# Side-chain swaps in a minibinder for single-stranded DNA-binding protein

A phenylalanine sits on the last strand of our target, an arthropod single-stranded DNA-binding protein, with hydrophobic side chains and arginines nearby. A 72-residue minibinder is modelled against this site. All structures and binding verdicts here are computed predictions, untested by experiment.

Target: MRIEKTINDVTLLGRVGADPQKRGSTEHPVVVFSLATHTNYKYETGEYMQRTDWHKICVFKPNLRDTVYDYLKKGQRVMVNGRLSYSEYKDEGGNTHPSTAIIADDVIFFQ

Starting binder: SATKEKIARLFFKLFAQIARDEGVTLNDPGLVKKGRELLMKHVSPSLVIPEKEFNKLISEATKVIRAYKRSQ

Computed backbone of the complex, before any changes:
């Protein structure tokens, strides 16, 4: 049976919230960082209101992961292309919490 | 290269957004050509892009779209 084709494609352009961190295990290493994007509302009065969203970015690809860890810094502007990933984690009390991340396929850096 | 293509796609997403914000329909091949010319003038392919040069590119793109709007 042929697997049906779907699309899961995200592009973000924003600023890094903190230096990237190494996570995961030796078998499944990952580099994680947060990325801020802004959305503007324009009221009928002509006034603007800005909303900031924070996105969790996970980088698994070996060469990209190492490049991100070595070069990306807090406050730098980046473009990320990747896909949405939904998962869960359990806290110390055993409670399950939803987790949403973008799995990066590409990162383009700004200086 | 692959990096140059990624930058071009990002630029044209922003170019389209600027046009939409200005009420300009991006269906004129001449306007698209001007966008491509700006991209080639300002950005060389690199994993790391000078932010100052990217800001100049976006500023010039905005001017191009506004000039097109005025000519309509």
């Amino acid at each position: 049976m042929r697997i049906e084709k779907t699309i899961n494609d995200v592009t973000l352009l924003g600023r890094v919230g903190a230096d990237p961190q190494k996570r995961g295990s030796t078998e499944h290493p990952v580099v994680v960082f947060s990325l801020a994007t802004h959305t503007n509302y324009k009221y009928e009065t002509g006034e603007y209101m800005q909303r900031t969203d924070w996105h969790k970015i996970c980088v698994f690809k070996p060469n990209l992961r190492d490049t991100v860890y070595d070069y990306l810094k807090k406050g730098q502007r980046v473009m990320v292309n990747g896909r949405l990933s939904y998962s869960e984690y359990k806290d110390e009390g055993g409670n399950t919490h939803p987790s949403t991340a973008i799995i990066a396929d590409d990162v383009i850096f700004f200086q | 290269s692959a990096t140059k293509e990624k930058i071009a796609r990002l630029f044209f997403k922003l170019f389209a957004q600027i046009a939409r914000d200005e009420g300009v329909t991006l269906n004129d091949p001449g306007l698209v050509k001007k966008g491509r010319e700006l991209l080639m003038k300002h950005v060389s392919p690199s994993l790391v892009i000078p932010e100052k040069e990217f800001n100049k590119l976006i500023s010039e793109a905005t001017k191009v779209i506004r000039a097109y709007k005025r000519s309509q």

That phenylalanine is the target's Phe110. The binder's short strand pairs with the backbone on either side of it, its first helix lies across target Leu13, Met79 and Ile108, and its third helix meets target Arg15 and Arg77. Each candidate is built from and compared with the current lead, initially the starting binder.

## Leu47Asn

Q: What happens when Leu47, in the loop before the binder's strand, becomes asparagine?

A: The candidate is predicted to bind worse. Leucine rests against target Phe109 and shares a backbone hydrogen bond with it. The asparagine version cannot be placed reliably, so its contacts are unknown.

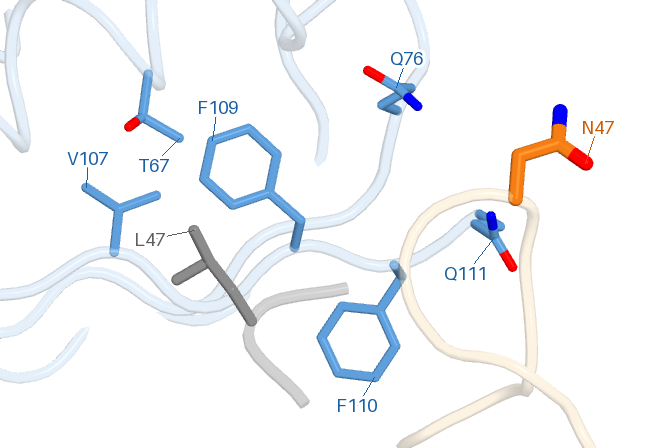
Leu47Asn overlaid on the earlier pose near Val107 and Phe109, with the old side chain gray, the new one orange and target residues blue. Dashes in these pictures mark polar contacts in a single prediction; only those that persist from model to model count as bonds in the text.

## Leu39Ala and Leu47Asn

Q: What if Leu47Asn comes with Leu39Ala, in the second helix?

A: The pair comes out far ahead in the prediction and becomes the current lead. Asn47 keeps the backbone bond to target Phe109 and trades leucine's packing for a hydrogen bond to target Val107's backbone. Only Leu39Ala separates this candidate from the previous one, yet neither residue at 39 steadily touches the target, so its effect is presumably indirect.

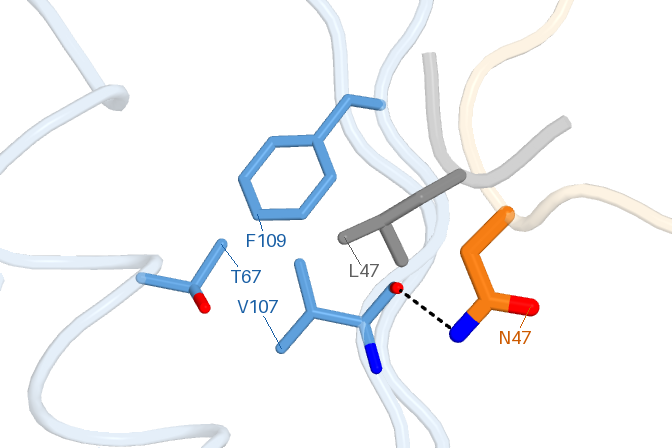
Leu47Asn beside target Thr67, Val107 and Phe109.

## Phe54Met

Q: How does flexible methionine compare with Phe54 in the third helix?

A: Predicted binding is about the same, and the lead stays. Methionine still covers target Leu13, Arg77 and Phe110, though not Met79, suggesting that an aromatic ring is optional.

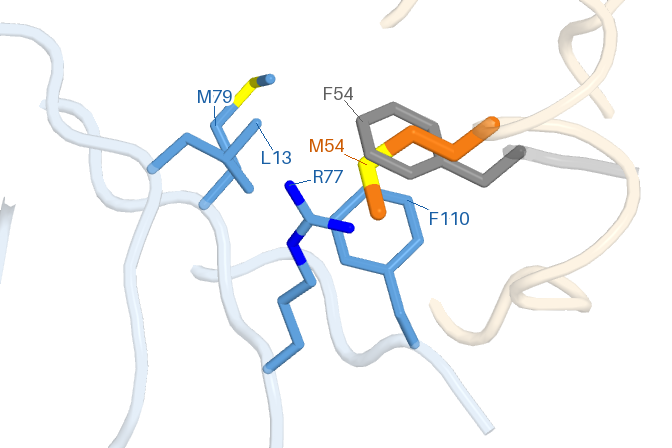
Phe54Met among target Leu13, Arg77, Met79 and Phe110.

## Val43Ala

Q: What does trimming the binder's loop residue Val43 to alanine do?

A: It gives a far better predicted binder, which takes the lead. Neither side chain has a lasting target contact, but binder Ile49 gains packing against target Ile108. The smaller residue may let the loop and strand settle differently.

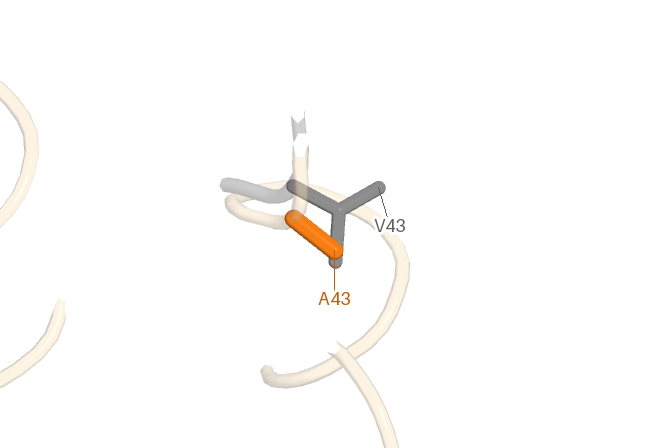
Val43Ala, with no target residue close enough to draw.

## Lys13His

Q: How does histidine fare in place of the first helix's Lys13?

A: It underperforms in silico. Lysine forms a salt bridge with target Asp9 and a hydrogen bond with Thr11. Histidine, shorter and mostly neutral, only grazes Thr11, so reach and charge probably matter.

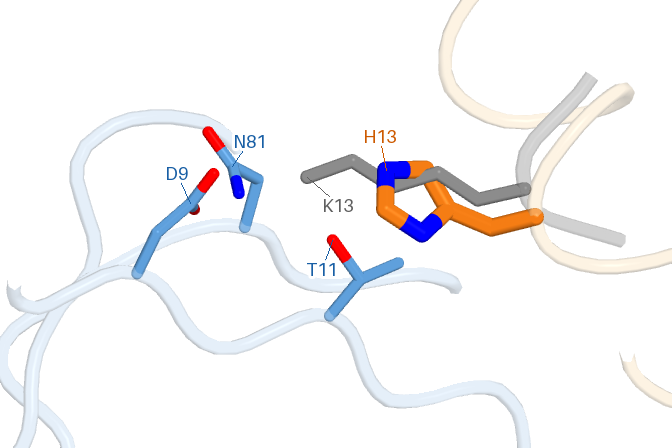
Lys13His near target Asp9, Thr11 and Asn81.

## Ile49Ala and Phe54Trp

Q: What if the strand's Ile49 shrinks to alanine while Phe54 grows to tryptophan?

A: The result is inferior by the score. Ala49 keeps the backbone pairing but no longer reaches target Ile108, and Trp54 loses touch with target Arg77. Either swap could be responsible.

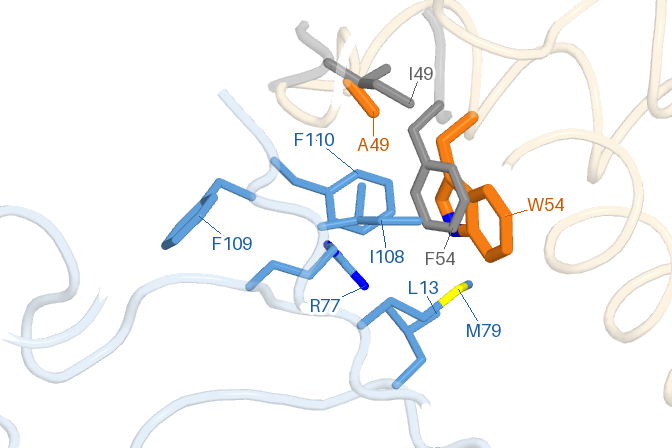
Ile49Ala and Phe54Trp with target Leu13, Arg77, Ile108 and Phe110.

## Phe11Tyr and Glu51Asp

Q: What comes of pairing Phe11Tyr in the first helix with Glu51Asp in the third?

A: This candidate is predicted to bind far worse. Phe11 nestles against target Met79 and Phe110, whereas the more polar tyrosine just brushes Phe110. Glu51 forms salt bridges with target Arg15 and Arg77, and the shorter aspartate misses Arg15. The effects cannot be separated.

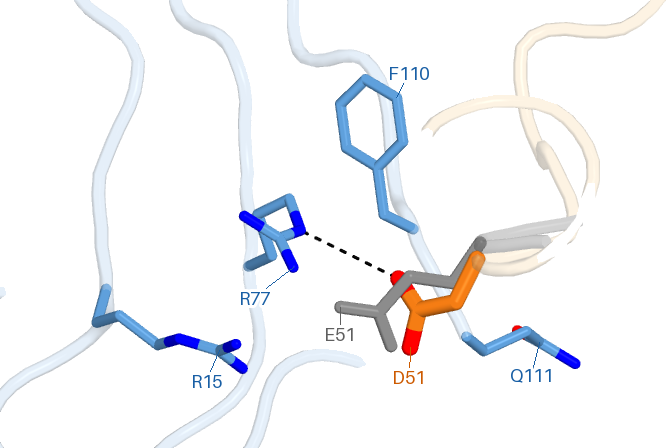
Glu51Asp beside target Arg15, Arg77, Phe110 and Gln111.

## Lys6Tyr and Phe54Pro

Q: How about Lys6Tyr, early in the first helix, together with Phe54Pro?

A: The prediction is roughly level, so neither is kept. Tyr6 exchanges a salt bridge with target Asp106 for a hydrogen bond to Asn81, while Pro54 retains only target Phe110. New packing elsewhere, including binder Leu14 against target Leu13, may offset the losses.

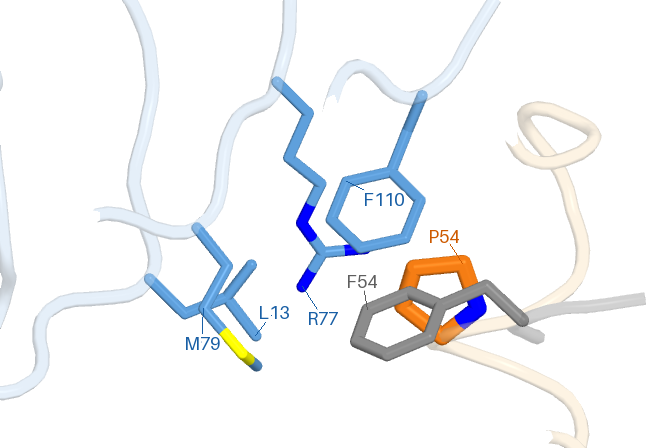
Phe54Pro with target Leu13, Arg77, Met79 and Phe110.

## Val48Gly and Ile58Ala

Q: What follows from Val48Gly in the strand plus Ile58Ala in the third helix?

A: The pair falls far behind in the prediction. Val48 lies against target Phe109 and Gln111, which glycine scarcely meets, and Ala58 loses a faint contact with target Arg77. The binder also shifts position. Glycine may loosen the strand, but neither swap is tested alone.

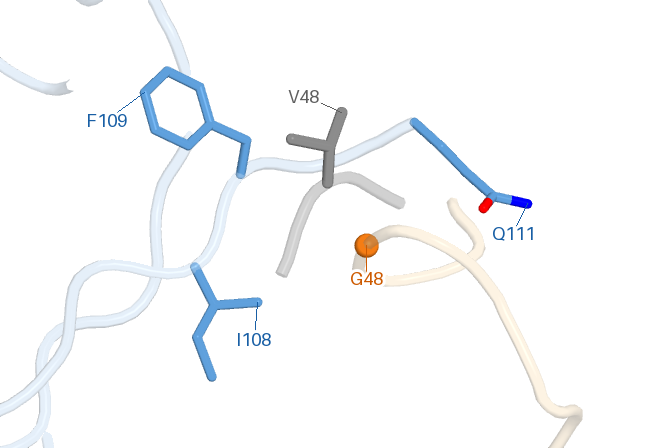
Val48Gly alongside target Ile108, Phe109 and Gln111.

## Phe54Thr

Q: Where does threonine at binder position 54 rank?

A: It makes a far poorer predicted binder. Small and polar, it keeps target Phe110 but gives up Leu13, Arg77 and Met79, which likely explains the drop. Proline loses the same contacts, but comes with a second swap that may compensate.

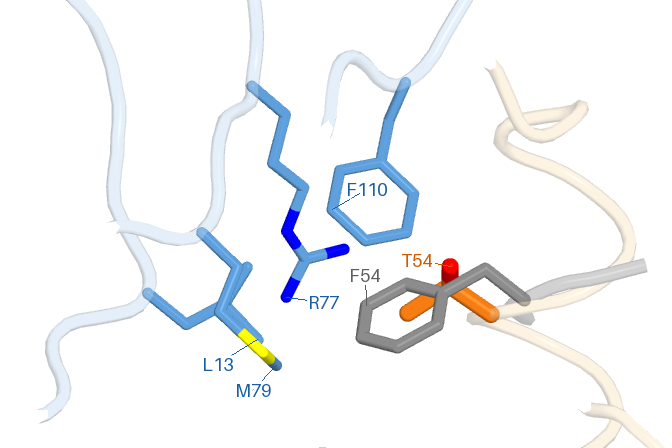
Phe54Thr near target Leu13, Arg77, Met79 and Phe110.

## Leu10Ile

Q: What if Leu10, in the first helix, becomes its isomer isoleucine?

A: The candidate is far inferior by the score. Leucine touches target Asn81, and isoleucine adds Met79 and Ile108. However, binder Phe11 loses its packing against target Met79 and Phe110, and binder Glu51 its bridge to Arg15. Branching nearer the backbone may displace the neighbouring ring.

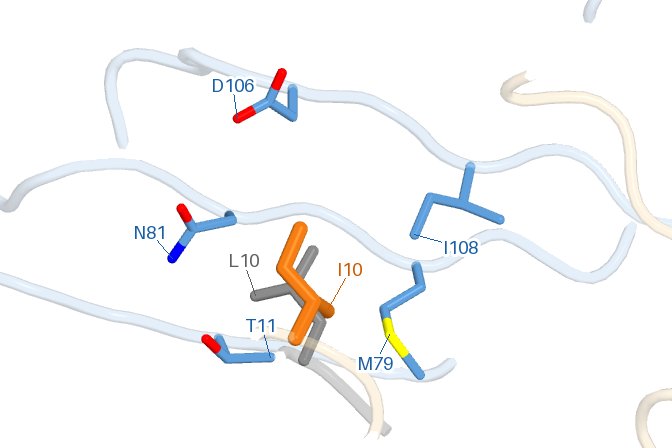
Leu10Ile amid target Met79, Asn81 and Ile108.

## Phe11Leu and Asn55Pro

Q: How does Phe11Leu do alongside Asn55Pro in the third helix?

A: They roughly tie with the current lead in silico and are not carried forward. Leu11 only skims target Met79 and Phe110, and Pro55 drops the hydrogen bond to target Arg77. The contacts do not explain why this costs so little.

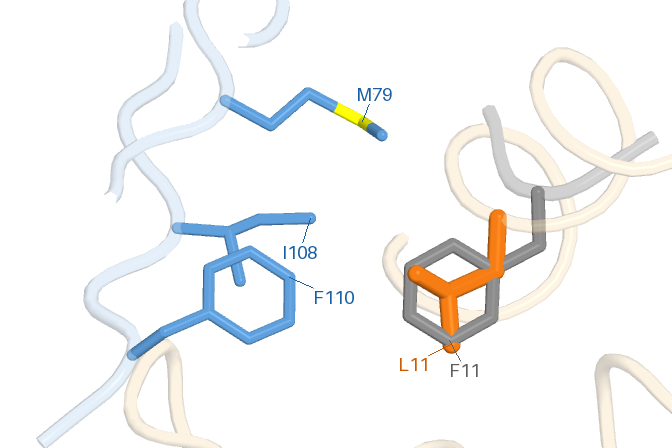
Phe11Leu facing target Met79, Ile108 and Phe110.

## Leu14Ala

Q: What does shortening the first helix's Leu14 to alanine change?

A: The design is predicted to bind worse. A light touch on target Leu13 disappears, as does binder Phe11's packing against Met79 and Phe110. Leu14 may help hold that ring in place.

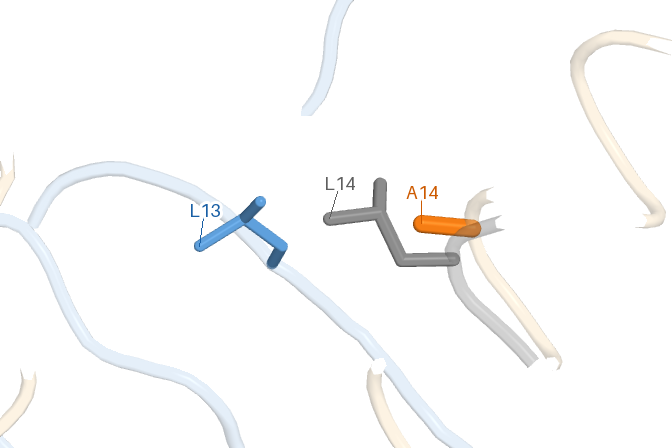
Leu14Ala next to target Leu13.

## Phe11Trp and Glu51Arg

Q: How do a larger ring at binder position 11 and a reversed charge at 51 perform?

A: Together they come out behind in the prediction. Trp11 preserves contact with target Met79 and Phe110, but Arg51 forfeits the bridges to target Arg15 and Arg77 and the backbone bond to Gln111. Charge repulsion is plausible, though not isolated here.

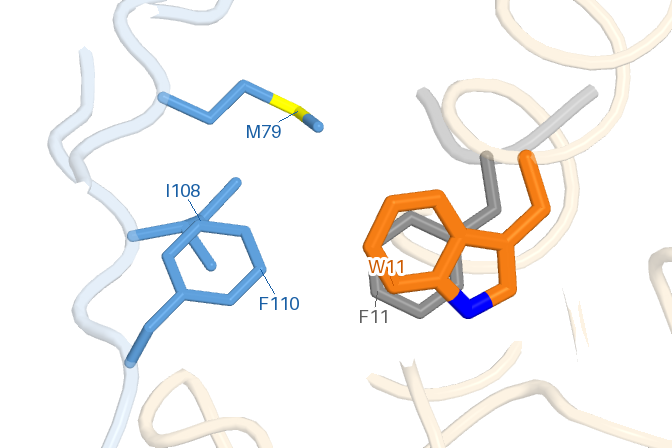
Phe11Trp with target Met79, Ile108 and Phe110.

## Phe54Leu

Q: And what about leucine at binder position 54?

A: It outperforms the current lead in silico and replaces it. Leucine holds target Leu13, Arg77 and Phe110 while releasing Met79, and binder Leu14 now settles against Leu13. Methionine reaches the same residues without a gain, so leucine's branched shape may simply fit more snugly.

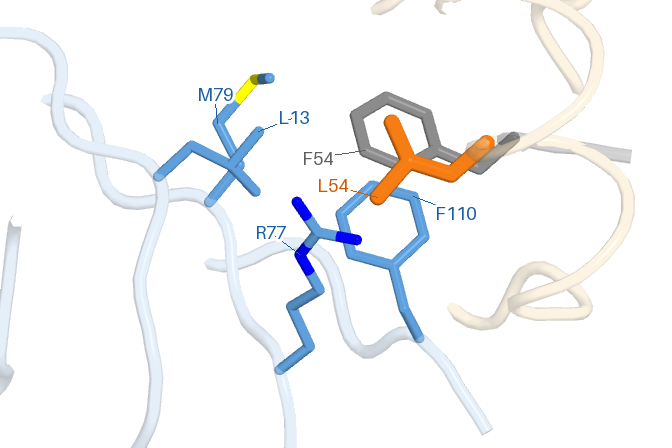
Phe54Leu among target Leu13, Arg77, Met79 and Phe110.

## Phe11Val

Q: How does valine compare with the binder's Phe11?

A: It yields a poorer predicted binder. Packing against target Met79 and Phe110 gives way to glancing contact with Met79 and Ile108. Valine may be too short, and it generally suits helices less well.

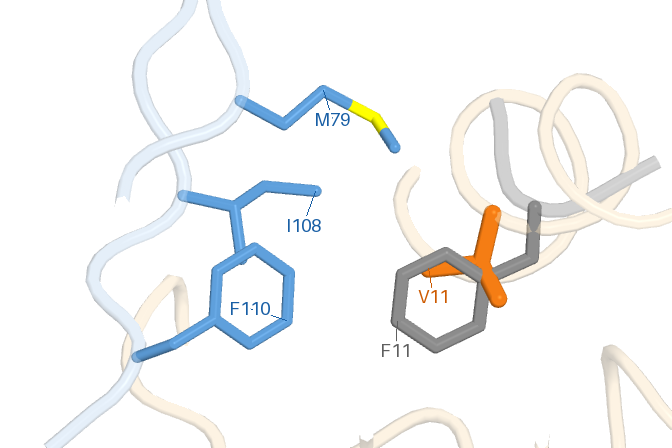
Phe11Val near target Met79, Ile108 and Phe110.

## Val48Ile

Q: What happens when the strand's Val48 grows to isoleucine?

A: Predicted binding hardly moves, and valine stays. Both residues favor strands and lean on target Phe109 and Gln111, so the extra carbon seems to add little.

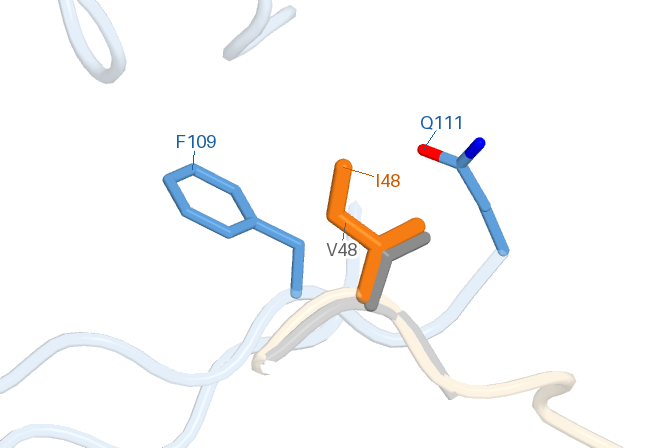
Val48Ile beside target Phe109 and Gln111.

## What this target wants

The best design carries Leu39Ala, Val43Ala, Leu47Asn and Phe54Leu. Its interface is modelled with confidence, and it is predicted to bind far better than the start.

Final binder: SATKEKIARLFFKLFAQIARDEGVTLNDPGLVKKGRELAMKHASPSNVIPEKELNKLISEATKVIRAYKRSQ

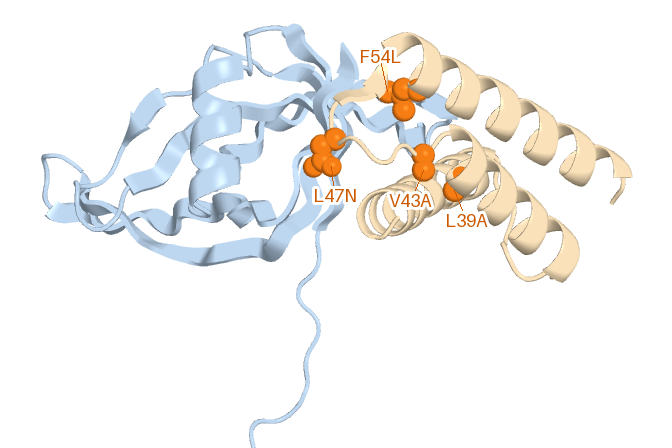
The final complex, with the target pale blue, the binder pale orange and side chains that differ from the start as orange spheres.

The predictions favor a binder strand paired with target Phe109 and Gln111, with branched hydrophobic residues at binder positions 48 and 49. Just before it, Asn47 bonds to the target backbone, though it succeeds only alongside Ala39. Alanine is also favored at 43, off the interface.

Over the target's hydrophobic patch of Leu13, Met79 and Phe110, the preferred binder residues are Phe11, Leu14 and Leu54, with Leu10 alongside. Around the rim, long charged side chains are favored: binder Lys13 for target Asp9, and binder Glu51 for target Arg15 and Arg77.

Single swaps argue against isoleucine at binder position 10, valine at 11, histidine at 13, alanine at 14 and threonine at 54. Less certainly, since the evidence comes from paired swaps, the predictions also discourage stripping the strand's side chains and shortening or reversing the charged residue at 51.